The surface we are looking at belongs to an acyl carrier protein from Enterobacteriaceae. The binder covered one of its helices and the stretch of chain that follows, where valine, isoleucine and leucine side chains lie among mostly acidic neighbours.

The target sequence: MNNEEALSVIKNIIFEVNGTPVNDINPNDSLITKLAMDSVELIEFLIRLEEFGVKISESQLTDALTVERISQMIVK

The starting design, a 70-residue minibinder: SLEEIFVGMARMEYEKFENHPGYDEEAIEELEEFIERLKKFIEKEGIYSEELDELIKKFEELLKKLKKKQ

The predicted pose of the binder on its target:
Amino acid sequence: MNNEEALSVIKNIIFEVNGTPVNDINPNDSLITKLAMDSVELIEFLIRLEEFGVKISESQLTDALTVERISQMIVK
Amino acid sequence: SLEEIFVGMARMEYEKFENHPGYDEEAIEELEEFIERLKKFIEKEGIYSEELDELIKKFEELLKKLKKKQ
């Protein structure tokens, strides 16, 4: 999976759990501060990420966690 | 673990609602909807935790308190 494909996957999951339209999601958006995902939305997102082999640690779940950082974890 | 991460995030969410300086009907509805989504998610995923049970009770107590001030 290339970087563009990974970004698309992440944006679609965010749309499904948070409702933010894919076109309104930018790669440098923070999940917590910019997208304002609440605890229920974040955990649903994290569960979906584990289906792609990505496990986010508690220390990584900060304001600095952006859409593009997560896509890089998918691509490896 | 995902359970530990979820509990931590939910605890921070509680503090955010608790520190709200004033209250109106919209904020109460927002809290009600959040509590409902939290309970449905826990039931759906089968996530069982004494910590989550206690946290839900705290959310419900906060909701009752805010409704009395209204």
């Amino acid at each position: 999976m290339n970087n563009e494909e990974a970004l698309s996957v992440i944006k679609n999951i965010i749309f499904e759990v948070n409702g933010t339209p894919v076109n309104d999601i930018n790669p440098n958006d923070s999940l917590i501060t910019k997208l304002a995902m609440d605890s229920v939305e974040l955990i649903e997102f994290l569960i979906r990420l584990e289906e792609f082999g990505v496990k986010i640690s508690e220390s990584q779940l900060t304001d600095a966690l952006t859409v593009e950082r997560i896509s890089q974890m998918i691509v490896k | 673990s995902l359970e530990e991460i979820f509990v931590g995030m939910a605890r921070m969410e509680y503090e955010k609602f608790e520190n709200h300086p004033g209250y109106d009907e919209e904020a109460i509805e927002e809290l009600e909807e959040f509590i409902e989504r939290l309970k449905k998610f826990i039931e759906k995923e089968g996530i069982y935790s004494e910590e989550l049970d206690e946290l839900i009770k705290k959310f419900e107590e906060l909701l009752k308190k805010l409704k009395k001030k209204q």

All structures and effects on binding here were computed, not measured, and each verdict reflects how a structure prediction model rated the interface. A script made each mutant from the best design so far, which we'll call the template.

## Mutant 1: I5F, F6Y, E13D

We begin on the binder's first helix, with I5F, F6Y and E13D. Ile5 had rested on the target's Glu58, Phe6 on its Ser39, Val40 and Ile43, and Glu13 on its Asp38, with a hydrogen bond to the Ser39 backbone. Together the changes were predicted to impair binding, so the template stayed. The binder could not be placed reliably, leaving no contacts to explain why.

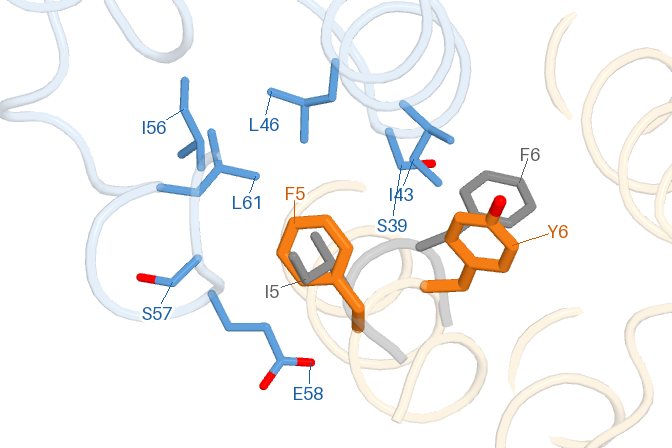
I5F and F6Y near target Ser39, Ile43 and Glu58, with old side chains gray, new ones orange and target residues blue. Only one of the repeated predictions is pictured each time, with dashes for its possible hydrogen bonds; a bond that most other predictions lack is treated as absent in the text.

## Mutant 2: L2R, I5F, E61D

Next came L2R, I5F and E61D. Binder Leu2 had lain against target Ile43, Leu46, Ile47 and Glu50, and Ile5 against Glu58, while Glu61, on the binder's third helix, had no lasting contact. The modelled interface deteriorated, and the mutant was dropped. With its position on the target uncertain, we cannot single out a cause.

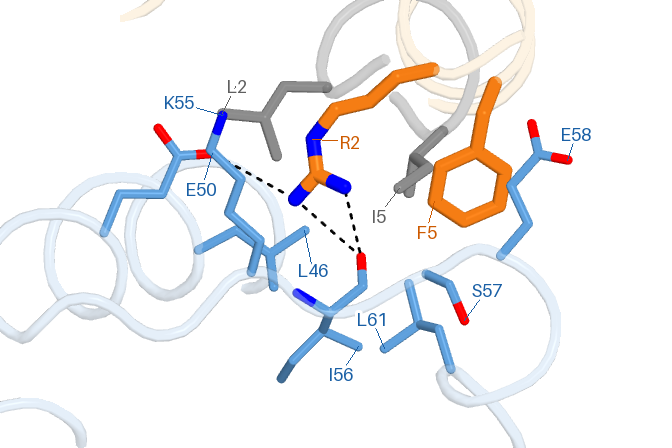
I5F and L2R beside target Leu46, Glu50 and Glu58.

## Mutant 3: E45Q

E45Q removed the charge from a residue on the binder's second helix that touched target Ile47. Predicted binding was about the same, and the template stood. Gln45 still touched Ile47, although binder Lys44 lost its salt bridge to target Glu44. Neutralizing position 45 apparently offered little by itself.

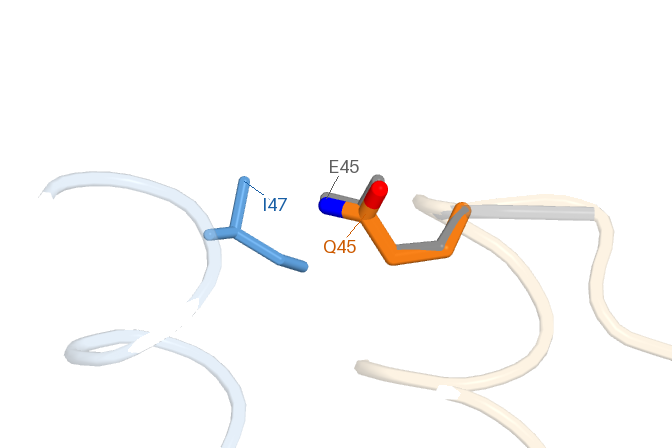
E45Q next to target Ile47.

## Mutant 4: A10L, E13D, E45Y

This mutant combined A10L, E13D and E45Y. In the binder, Ala10 had grazed target Ser39, Glu13 had met Asp38 and the Ser39 backbone, and Glu45 had touched Ile47. The modelled interface improved greatly, making this the new template.

Tyr45 lay against target Glu44 and Ile47 and hydrogen-bonded to Glu44. Asp13 hydrogen-bonded to target Ser39, which Leu10 only brushed. Tyrosine plausibly suited its site by offering a ring to the isoleucine and a hydroxyl to the acid, though this mutant alone cannot divide the credit.

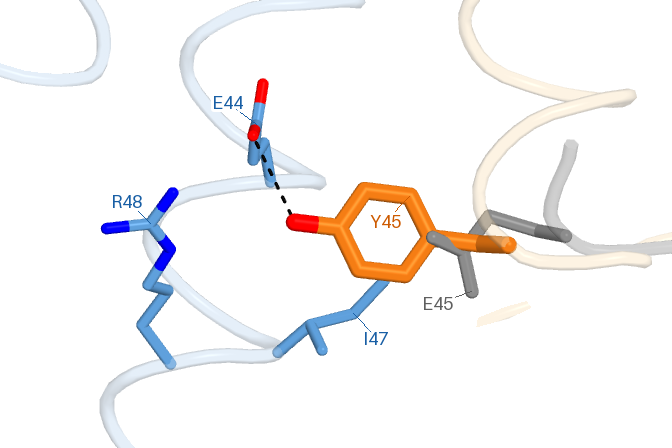
E45Y with target Glu44, Ile47 and Arg48.

## Mutant 5: I5Y, F6W, F34W

I5Y, F6W and F34W each enlarged a binder side chain. Ile5 had contacted the target's Glu58, Phe6 its Ser39, Val40 and Ile43, and Phe34 its Val40. The set was expected to hurt binding badly and was discarded.

Tyr5 added target Leu61, Trp6 kept Ile43 and bonded to the Ser39 backbone, and Trp34 stayed on Val40. However, binder Leu2 came off target Ile47 and Glu50, suggesting that the added bulk disturbed nearby packing.

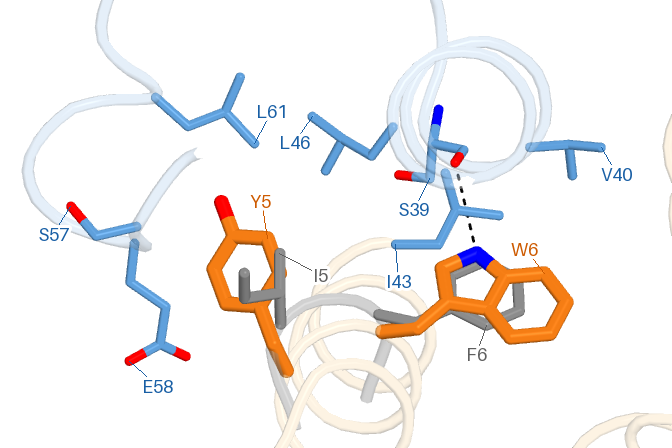
I5Y and F6W among target Ser39, Ile43, Glu58 and Leu61.

## Mutant 6: L2R

Here L2R appeared alone, replacing the leucine that covered target Ile43, Leu46, Ile47 and Glu50. It was predicted to impair binding and was not kept. Arg2 formed a salt bridge with Glu50 but left Leu46, and binder Met9 lost target Ile43. In this template, the charge pair apparently did not repay the lost hydrophobic contact.

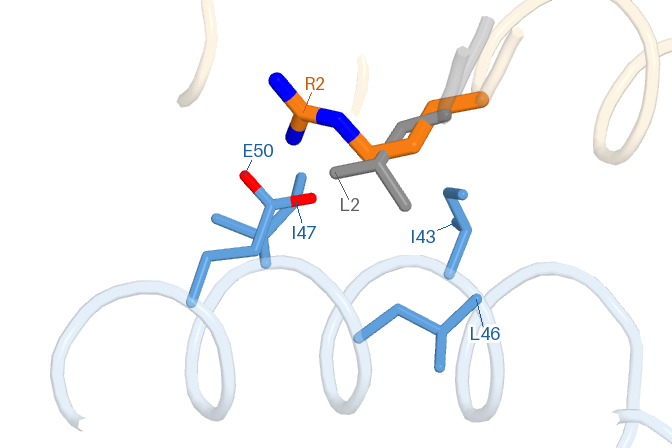
L2R with target Ile43, Leu46, Ile47 and Glu50.

## Mutant 7: F6Y, F41L, F59L

F6Y, F41L and F59L each replaced a binder phenylalanine. Phe6 had touched target Ser39, Val40 and Ile43, Phe41 had spanned Val40, Ile43, Glu44 and Ile47, and Phe59 had no steady partner. The modelled interface improved, and all three changes were carried forward.

Tyr6 retained target Ile43, and Leu41 gave up only Ile47. Meanwhile binder Leu10, Arg37 and Tyr45 gained target Ile43, Val40 and Arg48, respectively. Perhaps the smaller Leu41 let its neighbours settle closer, but it was never tested alone.

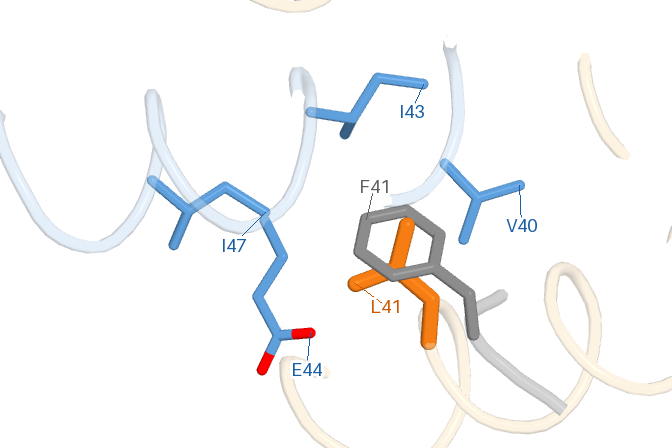
F41L facing target Val40, Ile43, Glu44 and Ile47.

## Mutant 8: Y45N

Y45N put a short amide in place of the binder tyrosine that hydrogen-bonded to target Glu44 and lay along Glu44, Ile47 and Arg48. Predicted binding was severely impaired, so the tyrosine stayed. Asn45 touched only Ile47. This single change is our clearest evidence that Tyr45 mattered, probably through both its reach and its hydrogen bond.

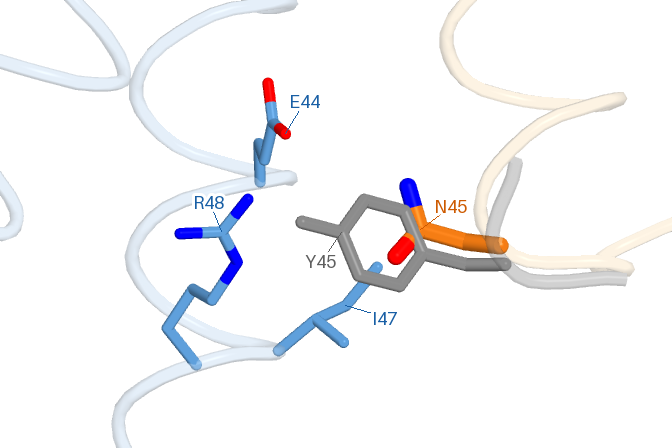
Y45N near target Glu44, Ile47 and Arg48.

## Mutant 9: L2M, Y6L, L41H, Y45L

L2M, Y6L, L41H and Y45L involved both of the binder's contacting helices. Leu2 had met the target's Leu46, Ile47 and Glu50; Tyr6 its Ile43; Leu41 its Val40, Ile43 and Glu44; and Tyr45 its Glu44, Ile47 and Arg48. The modelled interface deteriorated sharply, and the template was retained. No dependable arrangement emerged, although losing Tyr45 is a reasonable suspect.

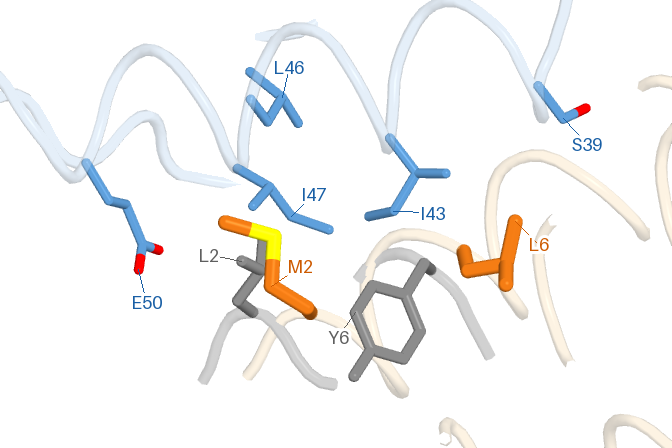
L2M and Y6L beside target Ile43, Leu46, Ile47 and Glu50.

## Mutant 10: L2V, M9R, F34L, L38A

Now consider L2V, M9R, F34L and L38A. Binder Leu2 had touched target Leu46, Ile47 and Glu50, and Met9 had touched Ser39, Leu42 and Ile43. Phe34 and, faintly, Leu38 had met target Val40. Expected binding hardly moved, and the template stayed.

Val2 kept only target Ile47, Arg9 lay on Ser39 and Leu61, and Leu34 and Ala38 skimmed Val40. Binder Ile5 picked up target Ile43 and Leu46, which may have offset the losses.

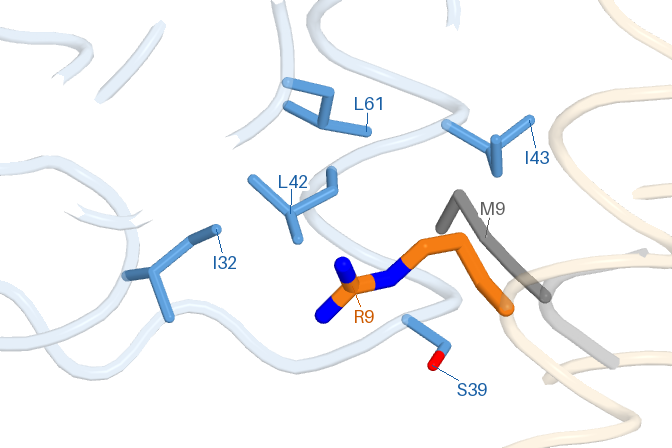
M9R among target Ser39, Leu42, Ile43 and Leu61.

## Mutant 11: Y6I, L10K, Y45W

Y6I and L10K replaced binder residues resting on target Ile43, while Y45W replaced the tyrosine on Glu44, Ile47 and Arg48. This combination was predicted to impair binding greatly and was set aside.

Ile6 kept target Ile43, Lys10 shifted to Ser39, and Trp45 held only Ile47, without the hydrogen bond to Glu44. A large ring alone may not suffice at position 45, though the other changes could share the blame.

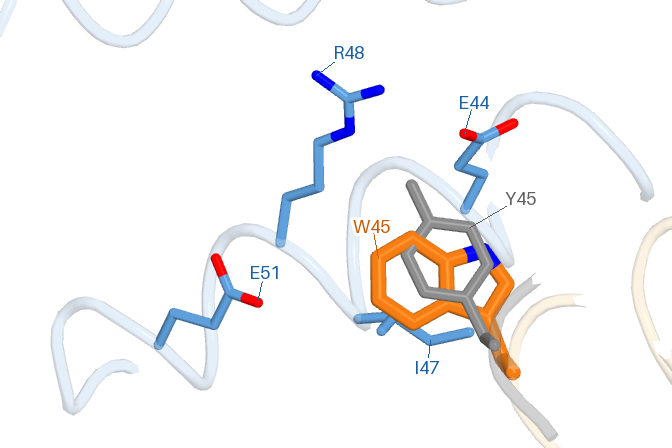
Y45W with target Glu44, Ile47, Arg48 and Glu51.

## Mutant 12: G8R

G8R added a long, positive side chain where binder Gly8 had made no stable contact. The modelled interface was rated about the same, so the change was not adopted. Arg8 did lean on target Glu58 and form a salt bridge with it. Exposed charge pairs often gain little over contact with water, which may apply here.

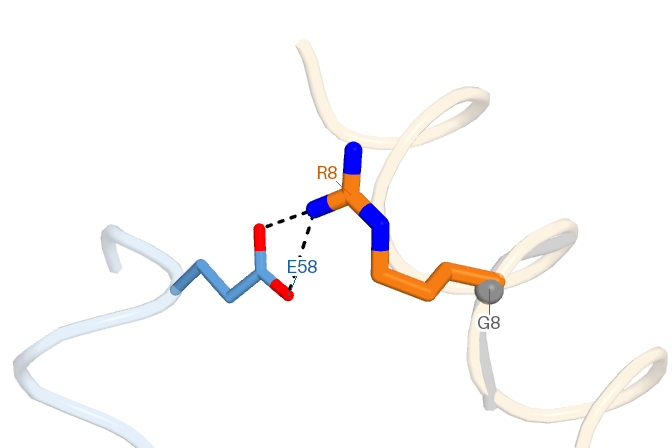
G8R next to target Glu58.

## Mutant 13: F34L, L38I, Y45H

F34L, L38I and Y45H all fell on the binder's second helix. Phe34 had rested on target Val40, Leu38 had grazed it, and Tyr45 had engaged Glu44, Ile47 and Arg48. The changes were expected to hurt binding and went no further.

His45 preserved the hydrogen bond to target Glu44 and the contact with Ile47 but missed Arg48, while Leu34 and Ile38 scarcely reached Val40. Thinner packing at either site could account for the result.

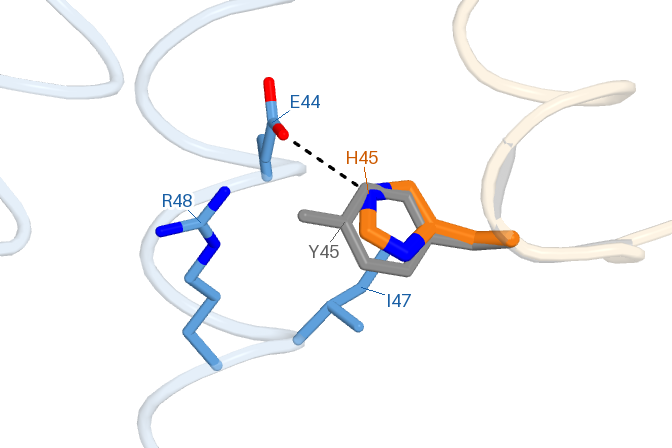
Y45H facing target Glu44, Ile47 and Arg48.

## Mutant 14: R37K, L38Y, L41N, K44G

The same helix then received R37K, L38Y, L41N and K44G. Binder Arg37 had formed salt bridges with target Asp38 and Glu41, and binder Lys44 with target Glu44. Arg37 and, lightly, Leu38 had touched target Val40, and Leu41 had covered Val40, Ile43 and Glu44.

The modelled interface deteriorated greatly, leaving the template in place. The binder had no convincing placement, so we can only suspect the loss of hydrophobic cover and charge pairing, or glycine loosening the helix.

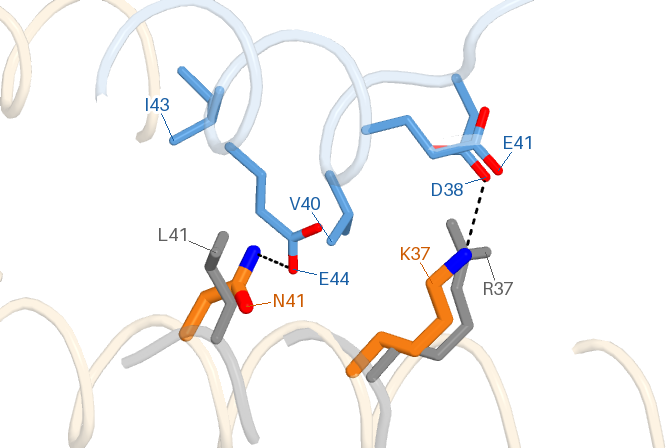
R37K and L41N near target Asp38, Val40, Glu41, Ile43 and Glu44.

## Mutant 15: I5Y, D13T, L38H

This mutant carried I5Y, D13T and L38H. Binder Ile5 had touched target Ser57 and Glu58, Asp13 had hydrogen-bonded to Ser39, and Leu38 had brushed Val40. The prediction was impaired binding, and the template held.

Tyr5 spread over target Ile43, Leu46, Glu58 and Leu61, and His38 met Ser39 and Val40. But Thr13 had no steady partner, and binder Met9, Leu10 and Phe34 each lost hydrophobic contact. Those losses probably outweighed the gains.

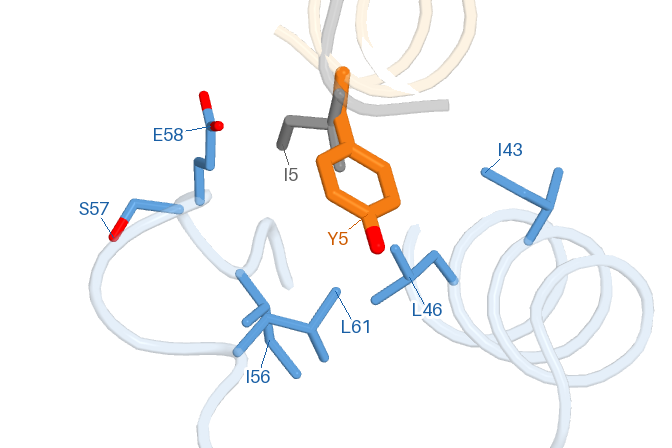
I5Y among target Ile43, Leu46, Glu58 and Leu61.

## Mutant 16: I5F

I5F now came alone, replacing the isoleucine on target Ser57 and Glu58. It was predicted to improve binding and entered the template.

Phe5 kept both partners and added target Leu46 and Leu61, even as binder Leu2 withdrew from Leu46 and Ile47. The ring likely covered hydrophobic surface that isoleucine had not reached in this template. Recall that mutants 1 and 2 also contained I5F, so their other changes or their earlier template may have hidden its value.

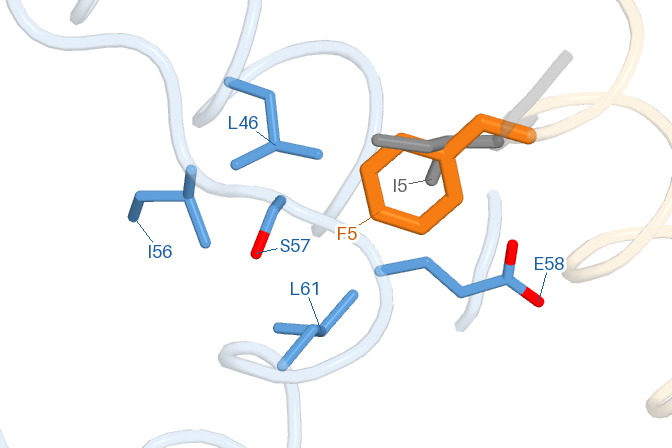
I5F with target Leu46, Ser57, Glu58 and Leu61.

## Mutant 17: F5N, D13F, L38V, L41V

F5N, D13F, L38V and L41V came together. Binder Phe5 had covered target Leu46, Ser57, Glu58 and Leu61, and Asp13 had hydrogen-bonded to Ser39 near the like-charged Asp38. Leu38 had touched target Val40, and Leu41 had touched Val40, Ile43 and Glu44.

The changes were expected to hurt binding severely, and none was kept. No trustworthy model of the complex resulted, but shrinking hydrophobic side chains while removing hydrogen bonds is a plausible cause.

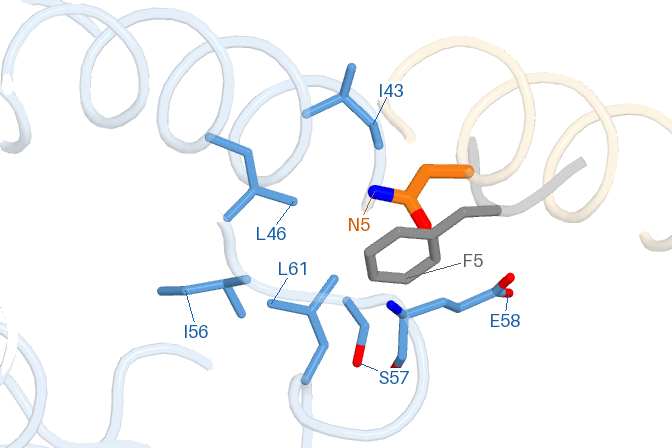
F5N beside target Leu46, Ser57, Glu58 and Leu61.

## Mutant 18: L2R, G8R, M9L, K68A

Here the changes were L2R, G8R, M9L and K68A. By now binder Leu2 only grazed target Glu50, Met9 rested on Ile43 and Leu61, and Gly8 and Lys68 had no lasting contact. The modelled interface improved, and this mutant became the template.

Arg2 formed a salt bridge with target Glu50, hydrogen-bonded to the Ile56 backbone and lay against Lys55 despite their like charges. Arg8 paired with target Glu58, Leu9 kept Leu61, and Ala68 made no steady contact. Unlike in mutant 6, Leu2 had little packing to lose, which may have made arginine affordable, though no single change can take the credit.

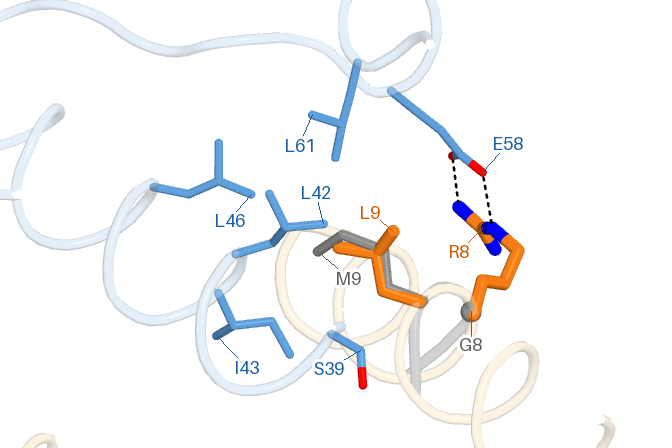
M9L and G8R near target Ile43, Glu58 and Leu61.

## What the predictions favored

Mutant 18 was the best design overall, with a confidently modelled interface and predicted binding far better than at the start.

Its sequence: SREEFYVRLLRMDYEKFENHPGYDEEAIEELEEFIERLKKLIEKYGIYSEELDELIKKLEELLKKLKAKQ

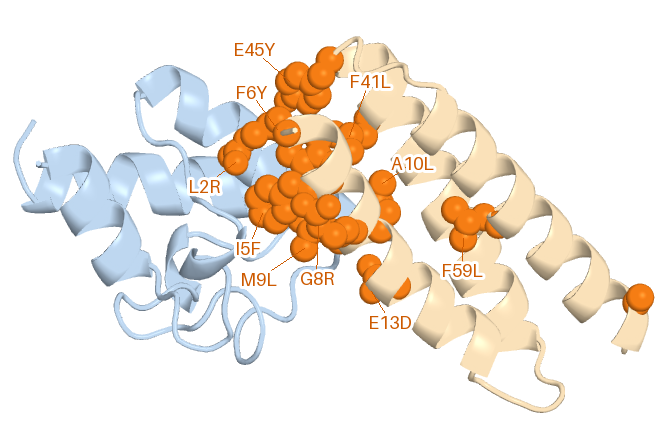
The whole final complex, with the target pale blue, the binder pale orange and side chains that differ from the start as orange spheres.

The predictions favored a hydrophobic centre with polar partners around it. The best-supported binder residues were Tyr45, covering target Ile47 while hydrogen-bonding to Glu44, and Phe5, reaching target Leu46 and Leu61. Alongside them, binder Tyr6, Leu10, Phe34, Leu38 and Leu41 covered the target's Val40 and Ile43 between them, and Leu9 met its Leu61.

At the rim, binder Asp13 hydrogen-bonded to target Ser39, while binder Arg2, Arg8, Arg37 and Lys44 paired with target Glu50, Glu58, Asp38 and Glu44, respectively. Positive side chains suited this acidic border, although neither Arg2 nor Arg8 was predicted to help when added alone.

The predictions argued against replacing Tyr45, enlarging binder positions 5, 6 and 34 together, and trading established hydrophobic packing for a salt bridge. They also favored keeping position 41 hydrophobic and Asp13 in place, though that evidence came only from combined changes.